# Minibinder design against Staphylococcus genomic island nu Sa alpha2

Target, genomic island nu Sa alpha2: MVSEEEFRLLKQSITELAAKMGNNQLETYSVSLLFLEMEYGLESFDKIFTAFLRYTSERHSDDMNAEDLKVLIDKYNESNHEISDFMKNKIIIGFATNYIPSLGELATELQTDMICNGIKKENN

Starting minibinder: SKIREQIRNGLLLVEYGGPSEETVELLIEHLERHASSPEEREEVRRAAEELRALLRKREEEEAQ

Structure prediction before any mutation:
């Protein structure tokens, strides 16, 4: 059985490697790492993935929006704690870029919005 | 990312025991719909075969 200390070192190691590969505040290279960081399980991962895929099968890309996907994330939230809007954006970007082609344009829009908001905040 | 990278990511995820059968079938259907060239359609066809083979292996292991 993995000790708590070994688990923390493993998470640290994975995070360091992800960063070297390009993982950052705007780029989600590993959705699994996000779920690990939130202490969410594979069941929630699968349910959200399934929900996103069903959502995309029912709509053209023009009809897709981030708020609908955020409702789906909240539906399968395992904790009593609210998931931040920022974290929801990272989850959407991660699934879109890693697994779900039809969400690519939406992910680009989210990344652009995050950059613009960051620039405005820094200029103030 | 390009569909080829997404195919590779899906295969790795399923190989290591991630998604349920339902999710995998939905992913295959999604990739089939999104493939826009003969090359992409062939890559998706091959991926679908491999993904389904991984699911069959999982079922066989669970039946033992």

Structures and outcomes alike are computed, not measured: each effect on binding is read from a predicted complex and its interface score.

## Around the target's F49

The first candidate carries L27V in the binder's helix 2, and it ranks far worse than the starting design. L27 rests against the target's F49 and L53, whereas the valine version cannot be placed reliably on the target. The shorter, β-branched side chain probably fails to fill this hydrophobic patch.

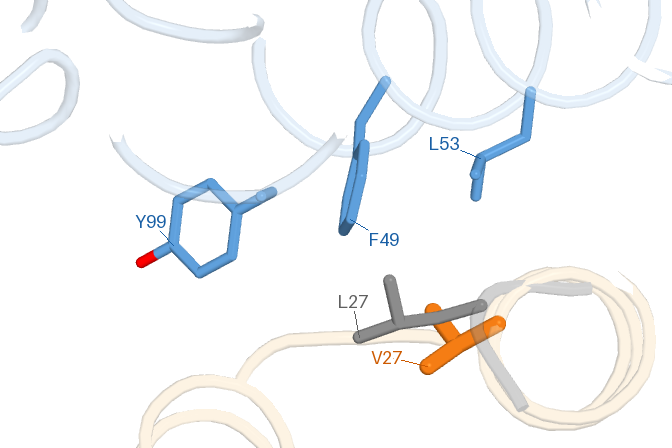
L27V beside target F49, L53 and Y99, with the old side chain gray, the new one orange and target residues blue. Each close-up shows one of several predicted models, with close polar atoms joined by dashes; the description keeps to bonds found in a majority of the models.

With P19D, in the binder loop before helix 2, predicted affinity falls sharply. The proline lies against target F49, and no convincing complex emerges with aspartate. Likely causes are a more flexible loop and a charge placed beside an aromatic ring and the target's acidic D46. The starting sequence remains the working design.

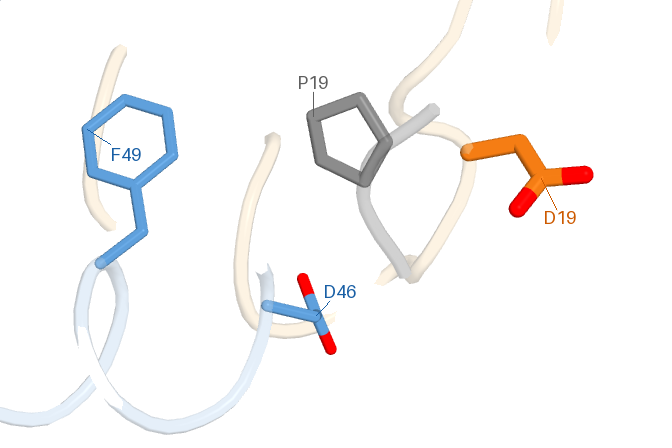
P19D laid onto the earlier design's pose, with target D46 and F49.

## Target residues 96 to 101 and nearby surfaces

The replacement L31F, in binder helix 2, is predicted to improve binding. Both side chains pack against target P101, and with phenylalanine the binder's I3 reaches that proline too. Aromatic rings stack well on proline, which may explain the gain. L31F enters the working design.

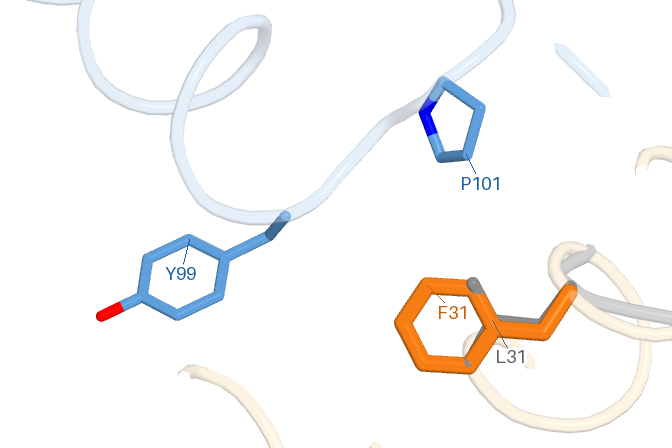
L31F with target Y99 and P101.

K2R, near the binder's N-terminus, leaves predicted affinity about level and is not kept. Lysine only grazes target T97 and arginine finds no lasting partner, so the position seems to contribute little.

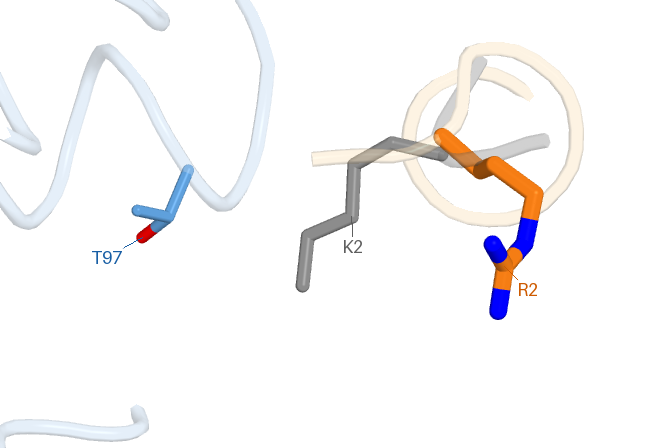
K2R with target T97.

The next candidate combines K2N, I3L, L27R and R33I, and is far inferior by the score. In the working design, binder K2 brushes target T97, while binder I3 and R33 lean on target P101 and S57 respectively. The candidate has no dependable binding mode to compare. L27R is the natural suspect, since it puts a charge against the target's hydrophobic F49 and L53, but its effect is not isolated.

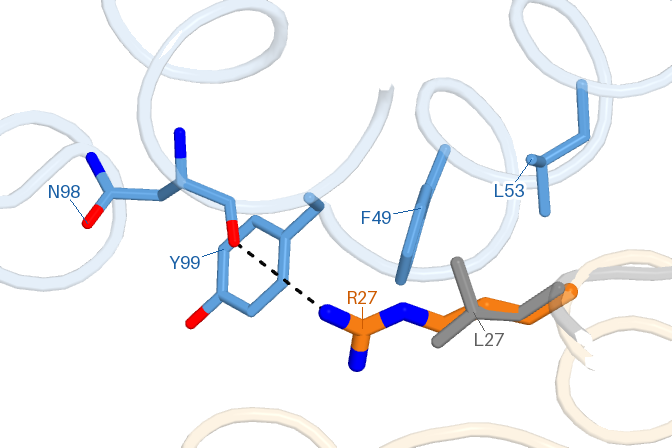
L27R with target F49, L53, N98 and Y99.

Q6L, in binder helix 1, is expected to hurt binding. Glutamine hydrogen-bonds to the backbone of target A96 and lies along target N98, Y99 and P101. Leucine keeps only the packing with N98 and P101, as its side chain cannot form hydrogen bonds. Although binder L26 gains contact with target R54, binder I3 leaves target P101, and hydrogen bonds from binder N9 and H30 to the target's N98 and S102 side chains disappear. The glutamine may therefore help seat the wider interface.

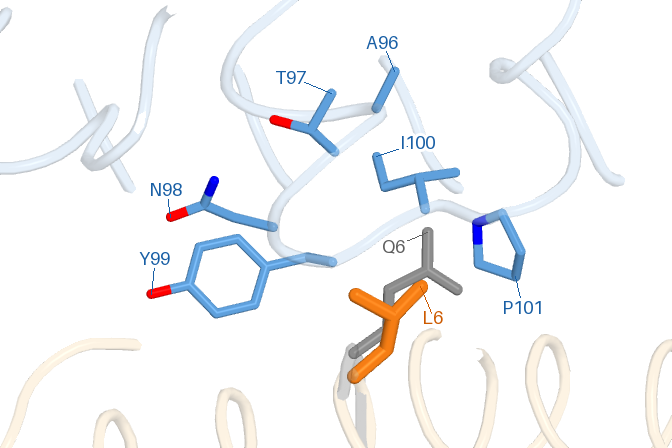
Q6L with the target stretch from A96 to P101.

## Around the target's D46

Made together, I3V, L13Y, S20K and R33S rank worse than the working design. In binder helix 1, Y13 retains leucine's contacts with target F45, F49 and Y99 and adds a hydrogen bond to target D46. However, binder positions 20 and 23 lose their own bonds to D46. Binder V3 scarcely reaches target P101, and binder S33 gives up the contact with target S57. The losses plausibly outweigh the new bond, though no single replacement can be blamed.

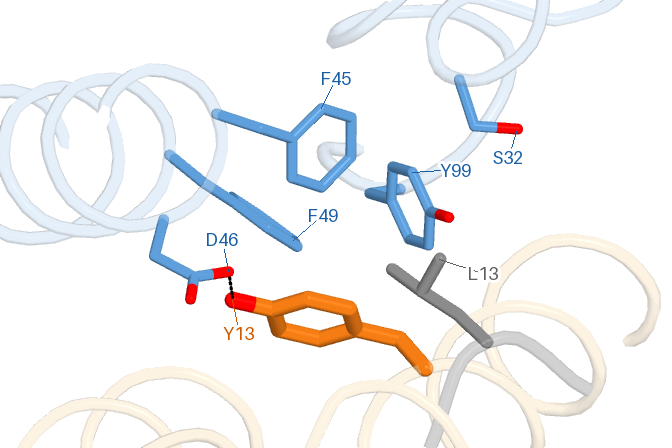
L13Y with target S32, F45, D46, F49 and Y99.

## Around the target's T56 and S102

Predicted affinity rises with H30N, in binder helix 2. Histidine sits among target L53, T56, I100, P101 and S102, hydrogen-bonding to T56 and to both the side chain and backbone of S102. Asparagine preserves these bonds while packing only against L53, so it may meet the same polar needs with less crowding.

Other contacts shift as well. Binder R33 bonds to the backbone of target T56, and binder T23 and L26 gain packing with target T50 and R54 respectively. Binder S20 lets go of target D46, and binder N9 loses its bond to the side chain of target N98. H30N is carried forward.

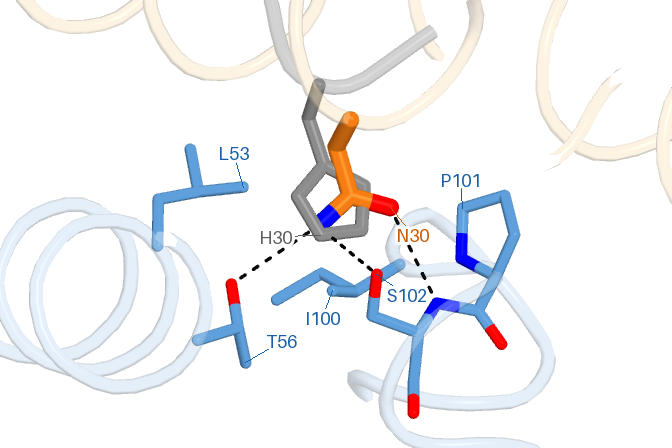
H30N with target L53, T56, I100, P101 and S102.

A candidate with G18S, H34S, S36K and R41K is superior by the score. In binder helix 2, S34 stays against target P101 but drops histidine's contact with target S102. Binder loop position 18 loses a marginal touch on target D46, and positions 36 (loop) and 41 (helix 3) make no stable contact before or after. Binder Q6 gains a bond to the backbone of target T97, while binder T23 stops packing against target T50. These contacts do not reveal which replacement is responsible, and all four join the working design.

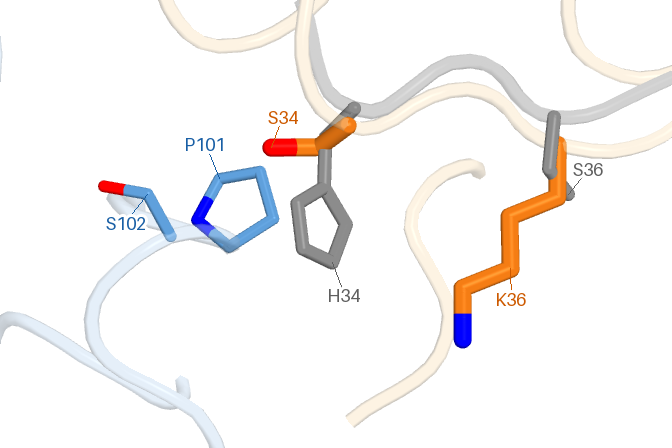
H34S and S36K with target P101 and S102.

R33K, in binder helix 2, ranks about the same. Lysine keeps arginine's hydrogen bond to the backbone of target T56 and adds one to that of target R59, while binder E29 bonds to target S57. Such bonds may gain little because they compete with water. The working design retains arginine.

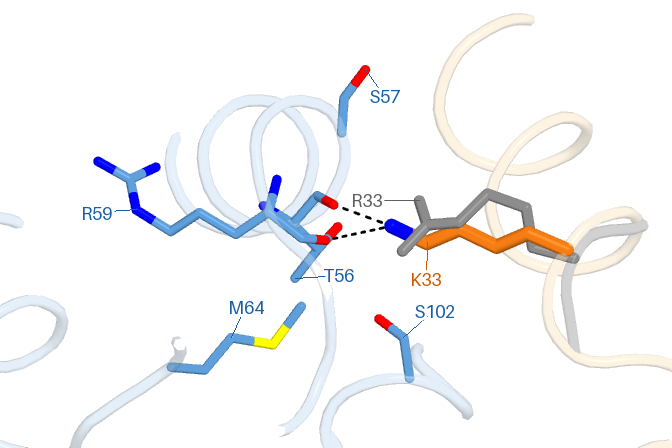
R33K with target T56, S57, R59, M64 and S102.

## Polar contacts on either side of target P101

Q6D is predicted to impair binding severely. The binder's glutamine now bonds to the backbones of target A96 and T97. Aspartate still touches target N98, Y99 and P101 but makes neither bond. Binder I3 also leaves P101, and a new bond from binder K2 to the target T97 backbone does not compensate. Taken with Q6L, this suggests that the site needs a hydrogen-bond donor with glutamine's reach.

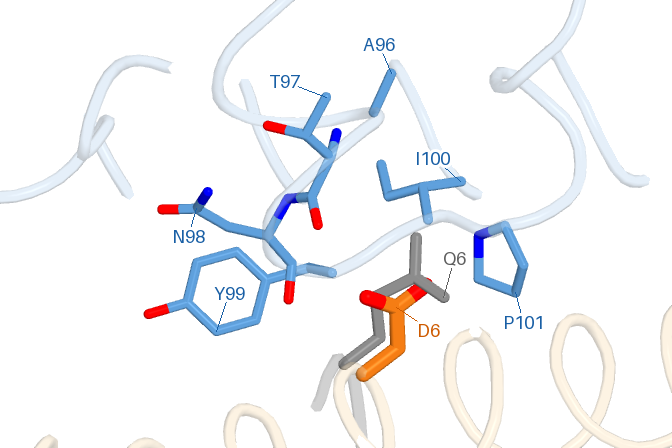
Q6D with target residues A96 through P101.

Returning to histidine with N30H ranks far worse than the working design. Histidine makes the same bonds to target T56 and S102 as asparagine and recovers its broad packing, including target L53, I100 and P101. Binder S20 regains its bonds to target D46, while binder L26 loses target R54. The added contacts do not explain the drop, but the bulkier ring may force a less favorable seating of helix 2.

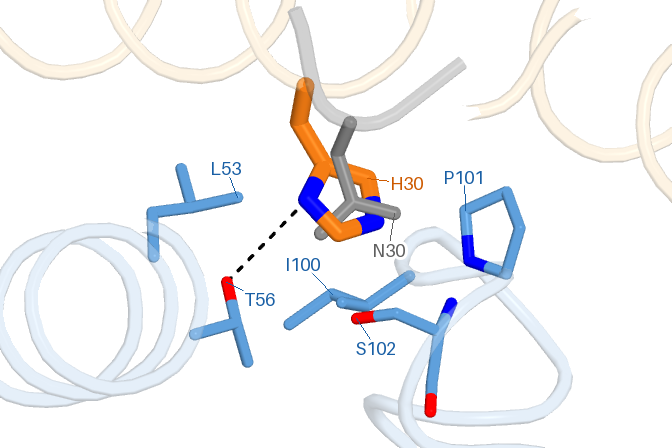
N30H with target L53, T56, I100, P101 and S102.

## Along the target's L53, R54 and S57

With L26F, in binder helix 2, predicted affinity falls. Phenylalanine covers target L53 and R54, as leucine does, and extends to target S57. No lost contact accounts for the result; the rigid ring may simply fit less well between the helices.

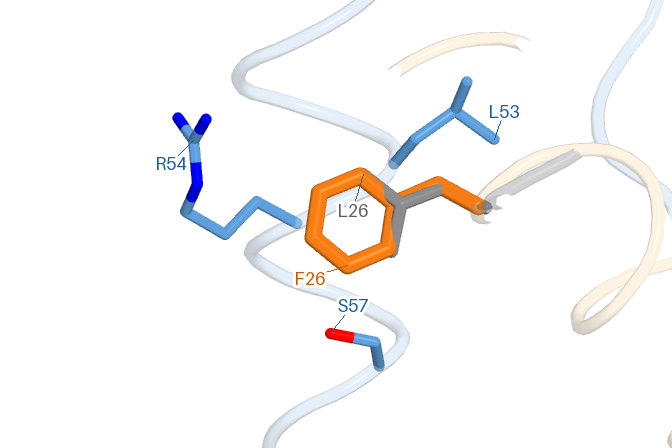
L26F with target L53, R54 and S57.

E29Q, a turn further along that binder helix, is expected to make little difference and is left out. Either residue only skims target S57, so the charge appears unimportant. A new bond from binder R33 to the backbone of target R59 brings no evident benefit.

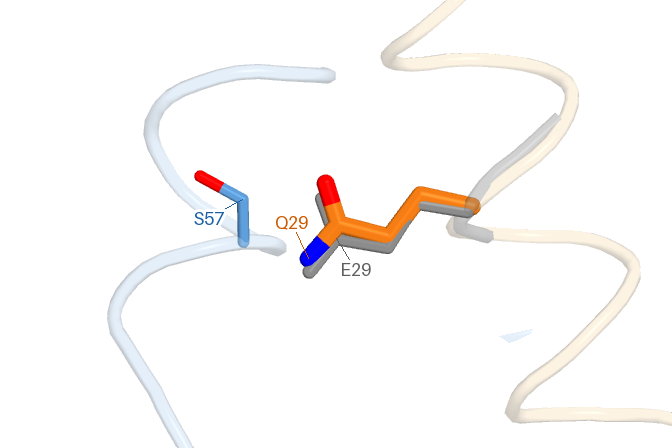
E29Q with target S57.

E22D, early in binder helix 2, leaves the score essentially unmoved. Glutamate forms a salt bridge with target R54, which the shorter aspartate loses, while binder N30 picks up packing with target L53. The bridge seems dispensable, although the working design keeps E22.

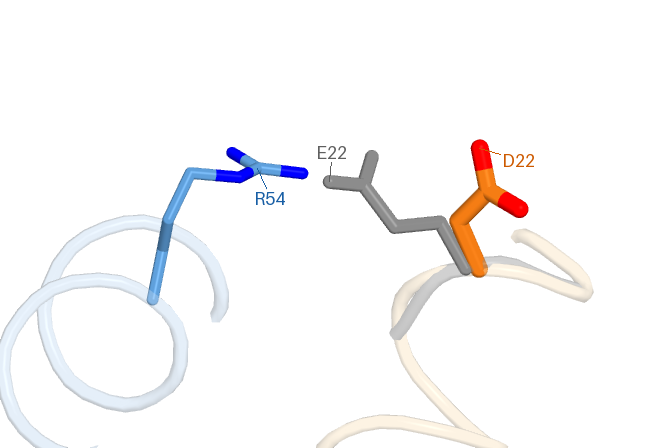
E22D with target R54.

## Around the target's N98 to S102

N9E, in binder helix 1, ranks level with the working design and is not adopted. Asparagine donates a hydrogen bond to the backbone of target N98 and lies against target Y99. Glutamate keeps only the packing, which suggests that this backbone bond matters less than those of binder Q6.

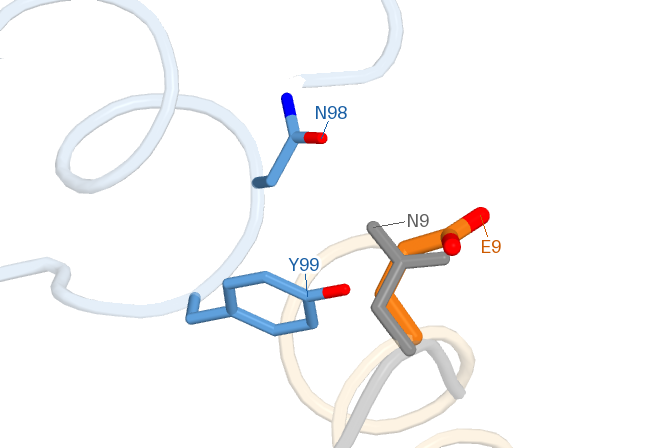
N9E with target N98 and Y99.

The binder replacement N30F is expected to hurt binding badly. Asparagine bonds to target T56 and S102, whereas the phenylalanine candidate yields no trustworthy complex. A large nonpolar ring cannot supply those bonds and probably overfills a site where even histidine is disfavored.

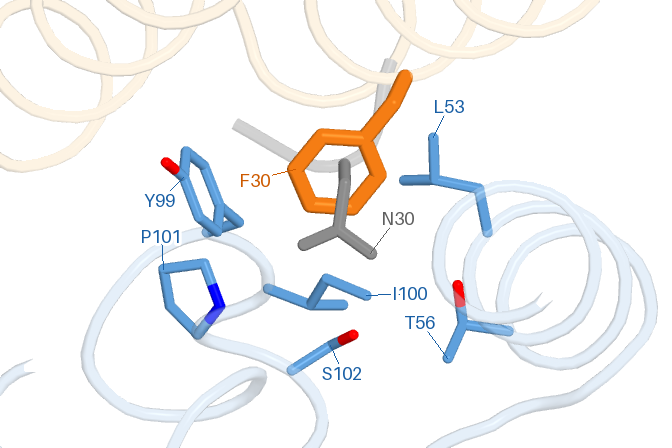
N30F with target L53, T56, Y99, I100, P101 and S102.

## The whole interface

The best design carries G18S, H30N, L31F, H34S, S36K and R41K. It ranks far better than the starting design, and its interface is predicted with confidence.

Final sequence: SKIREQIRNGLLLVEYGSPSEETVELLIENFERSAKSPEEKEEVRRAAEELRALLRKREEEEAQ

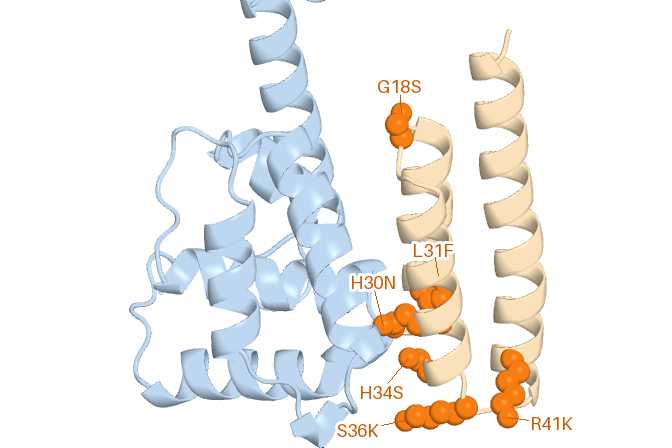
The final complex, with the target pale blue, the binder pale orange and side chains that differ from the start as orange spheres.

The predictions favor a binder that covers the target's F49 and L53 with well-fitted aliphatic side chains, namely leucine at binder positions 26 and 27. Binder L13 and T23 also border this patch, though neither is tested alone, and proline is preferred to aspartate in the loop at 19. Against target P101, phenylalanine at binder position 31 is favored over leucine.

The key polar positions favor neutral amides: binder Q6 for the backbone of target A96 and T97, and a compact binder N30 for target T56 and S102. Binder positions 2, 9, 22, 29 and 33 tolerate the single replacements tried, without predicted gain.

The predictions argue against shortening the binder's L27, placing rings at 26 or 30, and removing the hydrogen-bond donor at 6. A charge at 27 is also suspect. On this target, matching a side chain's size and hydrogen bonding to its site appears to matter more than adding contacts.